# A two-helix minibinder against molybdenum cofactor guanylyltransferase

We start with a minibinder of 65 residues, which lay with both of its helices against the target, the molybdenum cofactor guanylyltransferase of Acidiferrobacter. Every structure and every effect on binding described here was computed, and none was measured.

The target sequence: MDEGGLPVTGVVLAGGAGRRMGGQDKGFVAWSGEPLIHIAVRRLAGLPQVIISANRSLARYRALGYEVVSDDDGDDFAGPLAGLRAAFRHAAHPWVLSVPVDTPCLPSDLVTRLWASRITRGLVVARSPYGPEPLVCLADACLGARLEEYWRAGGRRAQEWFVGADMAWFDLTAAEAANCNEPADLR

The starting design: MNLDDPADREFLRRFRYYLRLMEYYSDLVARTYGGPDYPRYYELFRRYKRKIYDLWAEYARRKRR

Here is the predicted structure of the unmutated complex.
Amino acid sequence: MDEGGLPVTGVVLAGGAGRRMGGQDKGFVAWSGEPLIHIAVRRLAGLPQVIISANRSLARYRALGYEVVSDDDGDDFAGPLAGLRAAFRHAAHPWVLSVPVDTPCLPSDLVTRLWASRITRGLVVARSPYGPEPLVCLADACLGARLEEYWRAGGRRAQEWFVGADMAWFDLTAAEAANCNEPADLR
Amino acid sequence: MNLDDPADREFLRRFRYYLRLMEYYSDLVARTYGGPDYPRYYELFRRYKRKIYDLWAEYARRKRR
């Protein structure tokens, strides 16, 4: 039943979430009384590998019991795509499923629904009524080579790296795609 | 990347070769998931993935000189 598990490496993008909240790492900011990182890793529960991609608070993330990876550049200014790039490099499984730490309302059945829509040698990318959500995706790990090529050519935009690959959209509602971007969002 | 540089042309040739193998084994992994051949194809997939990342590391070191 689940003894082989899905052949998926799950990734929480904690370093590429963008905003700082009073100097605190966003992954440890509470959403409805629970740290964002706890919510994010719960969405990936059951996957045979779960990685946290972060450039700050590494020891704190490791204390949660997860493998932590960082970009060699180690700079918050490198953007969210750097986190995804590091995830592809370290993924032990043939599929990579990423979620950003600041989307706490993603559906509880996200993994099942993305897996059902998988595209061999391609990817499924989330979108909401407000546009692409490219940090929520399920990709064949072989696309890491495409991302690496895009990155080394100077590309840095999360919505661009997969242009030309086989892909499909995965629709999220506006509520499901909600971000935690401001202290006022912390309820 | 400078296509007038023979080392860069050789890098691209090796990169394309390993990418084709990685994609080939990615297809086999997908088709054999849950079956007895999956572990073998998965290890071959990982082998060529590692070769690609090693190749990029080698390229990056050469370009820093």
């Amino acid at each position: 039943m689940d003894e082989g598990g899905l052949p998926v490496t799950g990734v929480v993008l904690a370093g590429g979430a963008g905003r700082r909240m009073g100097g605190q790492d966003k992954g440890f900011v509470a959403w409805s009384g629970e740290p964002l990182i706890h919510i994010a890793v719960r969405r990936l529960a059951g996957l045979p590998q779960v990685i946290i991609s972060a450039n700050r608070s590494l020891a704190r993330y490791r204390a949660l019991g997860y493998e932590v990876v960082s970009d060699d550049d180690g700079d918050d200014f490198a953007g969210p795509l750097a986190g995804l790039r590091a995830a592809f490099r370290h993924a032990a499984h043939p599929w990579v499923l990423s979620v950003p730490v600041d989307t706490p309302c993603l559906p509880s059945d996200l993994v099942t629904r993305l897996w059902a829509s998988r595209i061999t040698r391609g990817l499924v990318v989330a979108r909401s009524p407000y546009g692409p959500e490219p940090l929520v995706c399920l990709a064949d790990a072989c696309l890491g080579a495409r991302l690496e090529e895009y990155w080394r050519a100077g590309g840095r935009r999360a919505q661009e790296w997969f242009v030309g690959a086989d892909m499909a959209w995965f629709d999220l509602t506006a509520a499901e795609a909600a971000n935690c971007n401001e202290p006022a969002d912390l309820r | 990347m400078n296509l007038d540089d023979p080392a860069d042309r050789e890098f691209l040739r090796r990169f394309r070769y390993y990418l084709r193998l990685m994609e080939y084994y990615s297809d086999l992994v997908a088709r054999t998931y849950g079956g007895p051949d999956y572990p073998r194809y998965y290890e071959l997939f990982r082998r060529y993935k590692r070769k690609i990342y090693d190749l990029w590391a080698e390229y990056a070191r050469r370009k820093r000189r």

Along the binder's first helix, Phe15 rested on target Ala145, while Met22 and Glu23 met target Cys142. Binder Ser26 formed a hydrogen bond to target Asp140, and binder Asp27 a salt bridge with target Arg121. From the connecting loop, Tyr33 reached a loop near the target's N-terminus. The second helix laid Tyr42, Phe45, Lys49 and Tyr53 along the target stretch from Phe88 to Pro94, and set Trp56 against a neighbouring target helix.

Each round made one mutation in the best design so far, which we will call the working design, and was judged against it.

## The connecting loop and the second helix

Round one was Glu43Arg, a charge reversal on the second helix, where the glutamate had no lasting contact with the target. The modelled interaction stayed about the same. Arginine found no regular partner either, which probably explains why the charge mattered so little. Elsewhere, binder Met22 picked up a contact with target Ala141, but the mutation was not kept.

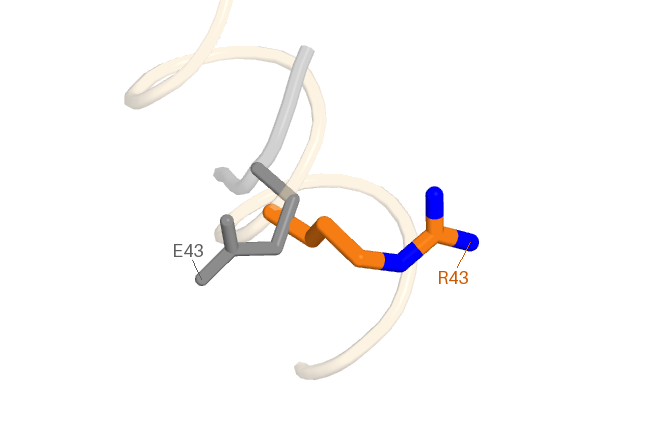
Glu43Arg, with the old side chain in gray and the new in orange; target residues, blue in the close-ups, are too distant to appear here. These views use one predicted model apiece and draw its polar contacts as dashes; the description keeps to bonds found in a majority of the models.

In round two, Tyr33Phe took the hydroxyl off the loop tyrosine, which had lain against target Gly5, Leu6 and Pro7 and hydrogen-bonded to the backbone of the first two. There was no real change in the modelled interaction, and Tyr33 stayed. Phenylalanine kept the packing without those hydrogen bonds, while binder Glu23 gained a salt bridge to target Arg121 and binder Ser26 lost its bond to target Asp140. The ring may have supplied most of what this position offered.

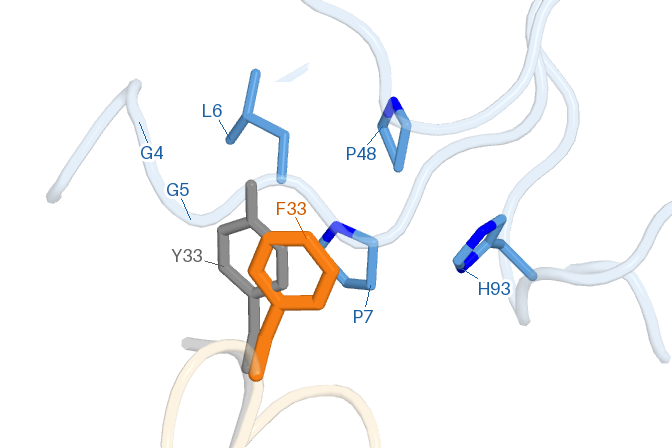
Tyr33Phe beside target Gly5, Leu6 and Pro7, with the old binder laid onto the new pose.

Round three returned to the second helix with Lys49Glu. The lysine had donated hydrogen bonds to the backbone of target Phe88 and Ala91. The modelled interaction became much weaker, and the variant could not be placed reliably on the target. Where a helix ends, as the target's did here, backbone carbonyl oxygens are left exposed. They suit a positively charged donor and would probably repel a carboxylate.

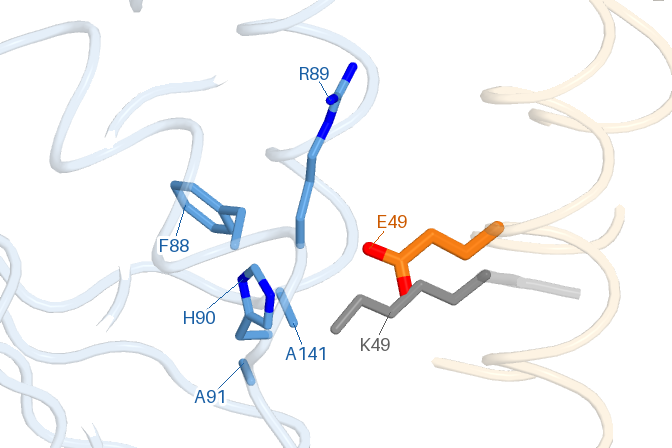
Lys49Glu with target Phe88, Arg89, His90 and Ala91.

One helical turn away, binder Phe45 sat against target Pro94 and Ala141, and round four tried Phe45Glu. This weakened the modelled interaction. No trustworthy arrangement of the complex emerged, but a likely reason is the cost of putting a charge against two nonpolar side chains.

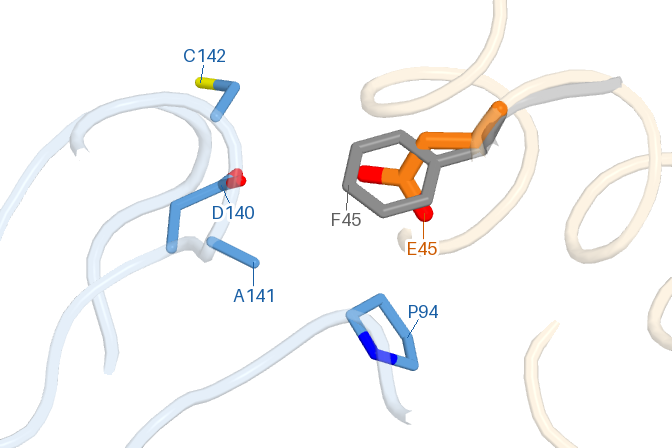
Phe45Glu near target Pro94, Asp140, Ala141 and Cys142, with the variant laid onto the working design's pose.

## Around target Ala145, Arg89 and Pro94

Round five, Phe15Trp, enlarged the first-helix ring that touched target Ala145. The modelled interaction held roughly steady, so the starting sequence remained the working design. Tryptophan touched the same alanine and gained no other partner, suggesting that extra ring area alone had little to offer here.

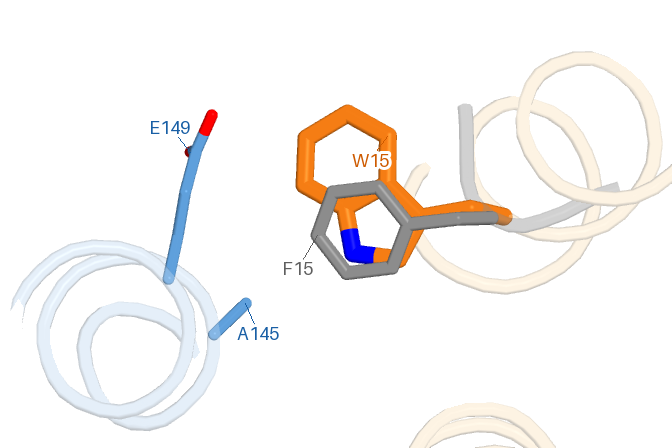
Phe15Trp with target Ala145 and Glu149.

Next came Tyr53Lys, on the second helix, where the tyrosine had leaned against target Arg89. The result was a far weaker modelled interaction, with no dependable placement of the binder. An aromatic ring makes a good surface for an arginine to lie on. Lysine presumably took that surface away and brought like charges together.

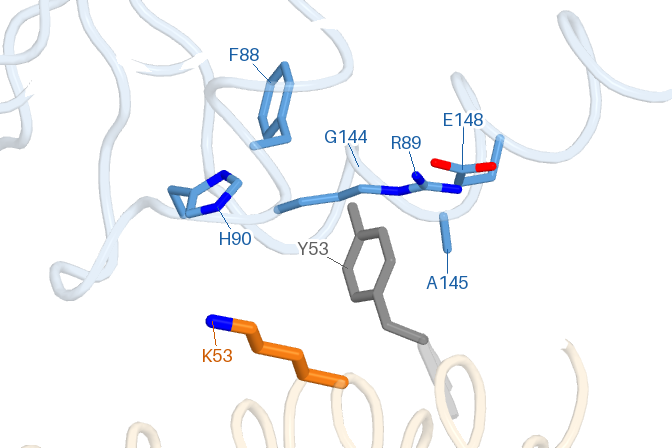
Tyr53Lys with target Arg89 and nearby residues, including Phe88, His90 and Glu148.

Round seven tried Lys49Tyr, again replacing the lysine that bonded to the backbone of target Phe88 and Ala91. The modelled interaction weakened sharply, and the binder's position was left uncertain. Tyrosine can donate a hydrogen bond, but it is bulky, stiff and uncharged. Taken with the glutamate result, this suggested a site suited to a positive tip on a slender, flexible chain.

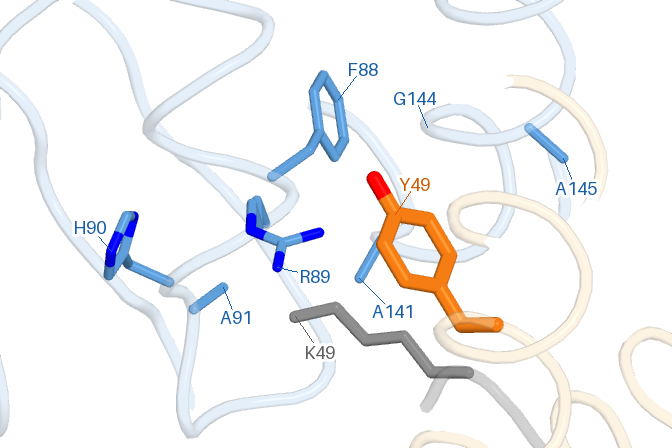
Lys49Tyr among target Phe88, Arg89, Ala91 and Ala141.

In round eight, Phe45Asn put a small, neutral amide in place of the ring that covered target Pro94 and Ala141. The modelled interaction came out weaker. There was no reliable structure to inspect, but since asparagine carries no charge, the earlier glutamate result probably reflected more than charge. Both mutations had removed a broad nonpolar surface.

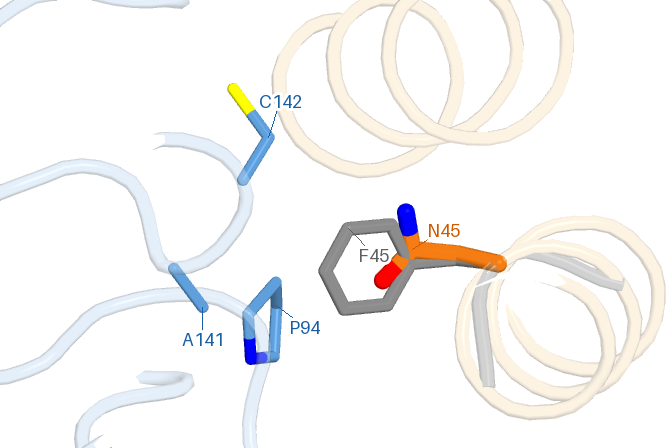
Phe45Asn near target Pro94, Ala141 and Cys142, with the variant superimposed on the working design's pose.

Round nine, Phe45Ile, offered the same target pair, Pro94 and Ala141, a branched hydrocarbon. Here too the modelled interaction got weaker, and the complex could not be modelled with confidence. Being hydrophobic was apparently not enough. All three replacements pointed to a need for the reach or flat shape of phenylalanine, which stayed in place.

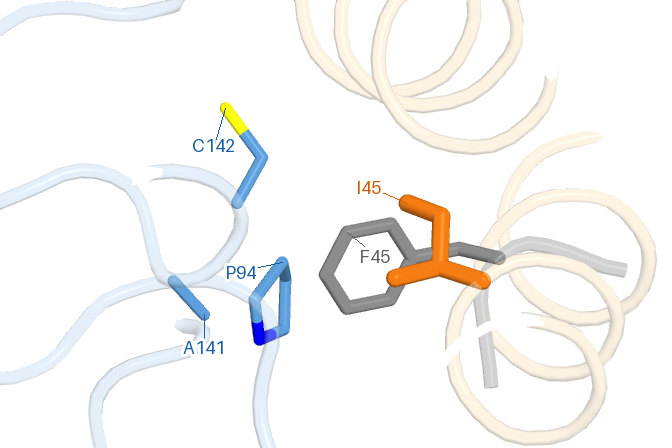
Phe45Ile near target Pro94, Ala141 and Cys142, with the variant superimposed on the working design's pose.

## The target helix bearing Glu149, and nearby Arg89

Round ten was Phe15Tyr, which added a hydroxyl to the ring resting on target Ala145. The modelled interaction became much stronger, and this variant took over as the working design. Tyr15 lay against target Glu149 and formed a hydrogen bond to it. A phenolic hydroxyl is a good donor for a carboxylate, and because the larger tryptophan had changed little, that well-placed polar group is a likelier explanation than size.

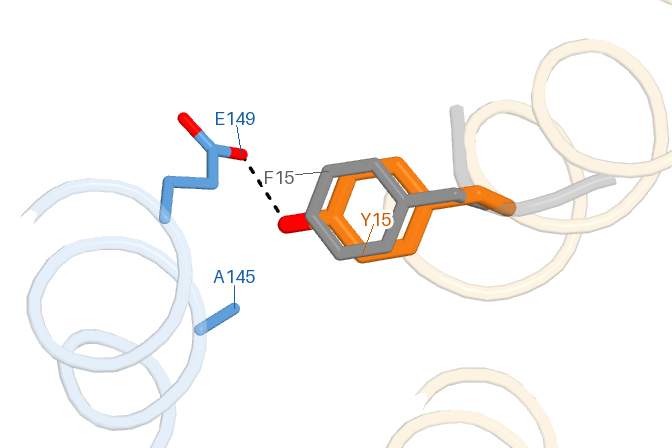
Phe15Tyr with target Ala145 and Glu149.

On the same target helix, Glu148, Glu149 and Arg152 all touched binder Trp56, and round eleven made the mutation Trp56Ile. A much weaker modelled interaction followed, so the tryptophan was retained. Of those partners, isoleucine reached only Glu148. Other contacts shifted too, and binder Asp27 lost its salt bridge to target Arg121. Long charged side chains have hydrocarbon stems, and the wide indole ring probably spanned them in a way that isoleucine could not.

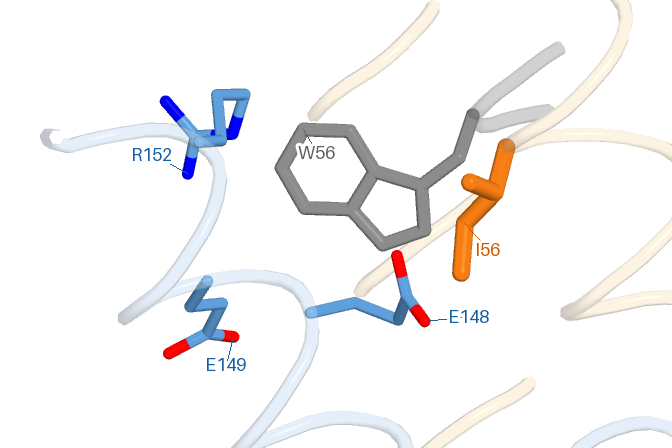
Trp56Ile with target Glu148, Glu149 and Arg152.

Round twelve moved one residue along to Ala57Asp, where the alanine had made no consistent contact with the target. The modelled interaction was essentially unchanged, and the mutation was not carried forward. Yet Asp57 did form a salt bridge with target Arg89. Such a pair may gain little overall, because both charges give up some contact with water to form it.

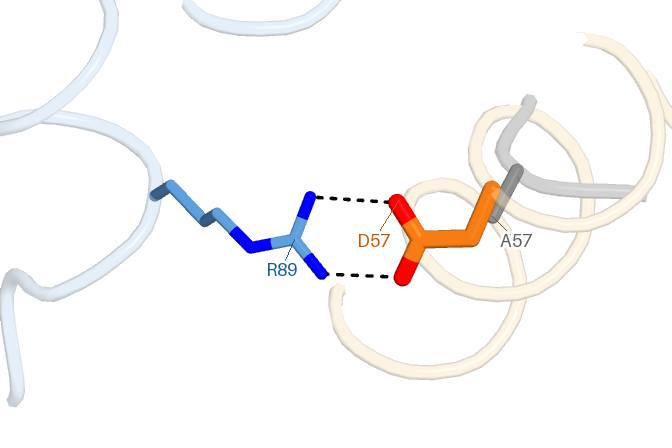
Ala57Asp with target Arg89.

## The middle and end of the first helix

Binder Met22 lay against target Cys142, and round thirteen shortened it with Met22Thr. This left the modelled interaction far weaker, and methionine stayed. Threonine only grazed the cysteine, and binder Phe45 lost its contact with target Ala141. The short, branched, polar side chain probably could not fill the space that methionine had occupied, and nearby packing may have loosened with it.

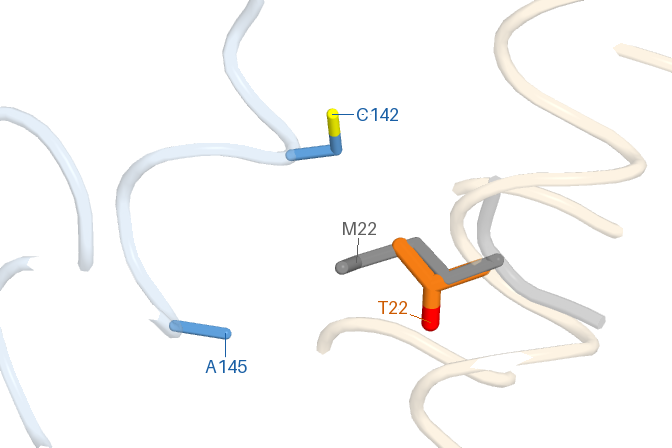
Met22Thr with target Cys142 and Ala145.

Round fourteen, Ala30Met, lengthened a side chain that had only brushed target Thr120. The modelled interaction grew stronger, and Met30 joined Tyr15 in the working design. The methionine reached target Pro7, Pro94, Trp95 and Trp115, a cluster of largely nonpolar rings well suited to a flexible hydrophobic chain. Filling that space was the likely benefit, although the rest of the interface also adjusted. Binder Tyr15 added a hydrogen bond to the backbone of target Ala145, for example, while binder Ser26 lost its bond to target Asp140.

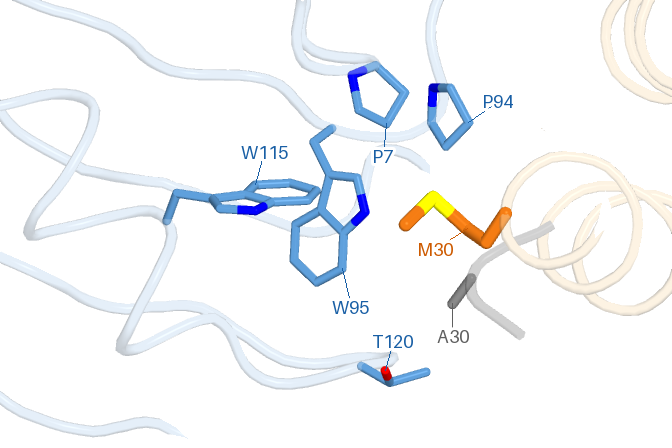
Ala30Met with target Pro7, Pro94, Trp95, Trp115 and Thr120.

## The target loop at Ala92

In the working design, Arg46 on the second helix rested against target Ala92. Round fifteen tried Arg46Lys, which preserved the positive charge. The modelled interaction weakened greatly, and the mutation was dropped. Lysine made only glancing contact with the alanine. Charge alone was apparently insufficient, though so small a change in contact hardly accounts for so large an effect.

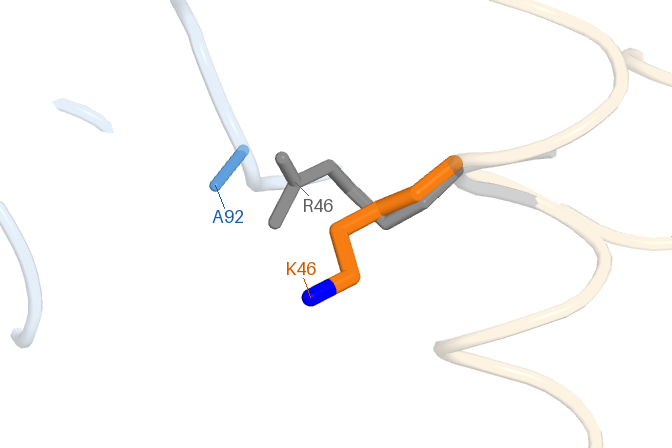
Arg46Lys with target Ala92.

Round sixteen, Arg46Leu, replaced that same arginine beside target Ala92 with a nonpolar side chain. Once more the modelled interaction was much weaker, and Arg46 remained. Leucine still sat against the alanine, so the contacts do not explain the result. Arginine's length or its guanidinium group may have contributed something that neither replacement could.

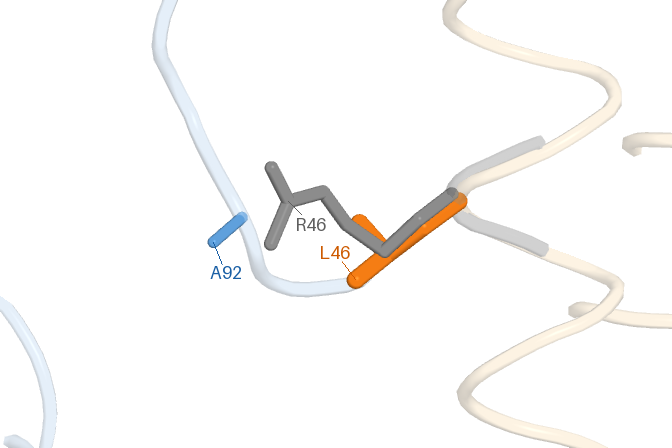
Arg46Leu with target Ala92.

## The whole interface

The best design overall was the one from round fourteen, carrying Phe15Tyr and Ala30Met. Its modelled interaction was much stronger than that of the starting design, and its interface was predicted with confidence.

Its sequence: MNLDDPADREFLRRYRYYLRLMEYYSDLVMRTYGGPDYPRYYELFRRYKRKIYDLWAEYARRKRR

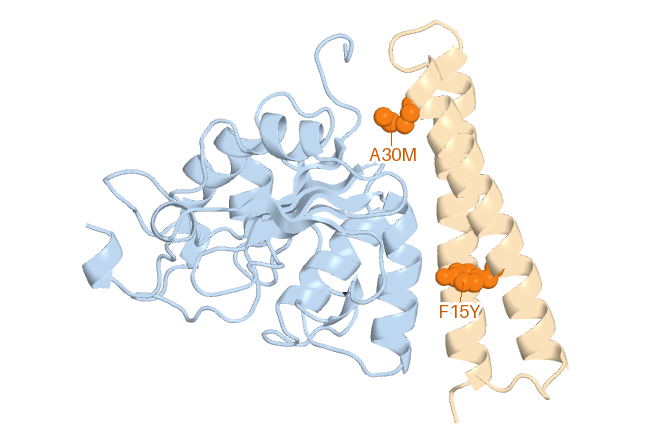
The whole final complex, with the target in pale blue, the binder in pale orange, and the mutated side chains, Tyr15 and Met30, as orange spheres.

So what did this target want from a binder? On the first helix, the predictions favored a tyrosine at position 15, able to hydrogen-bond to target Glu149. They also favored long, flexible, nonpolar side chains at positions 22 and 30, with Met22 against target Ala141 and Cys142, and Met30 in the target's cluster of prolines and tryptophans.

On the second helix, they favored broad aromatic rings: Phe45 over target Pro94, Tyr53 against target Arg89, and Trp56 across target Glu148, Glu149 and Arg152. Among those rings, they preferred lysine at position 49, donating to the backbone of target Phe88, Arg89 and Ala91, and arginine at position 46, for reasons that remained unclear.

The mutations tried at binder positions 33, 43 and 57 made little predicted difference, even when a hydrogen bond vanished or a salt bridge appeared. What the predictions argued against was trading the second helix's interface rings at 45, 53 and 56 for smaller or charged side chains, shortening Met22, facing the target's backbone carbonyls with an acid or a bulky ring, and assuming that lysine could stand in for Arg46.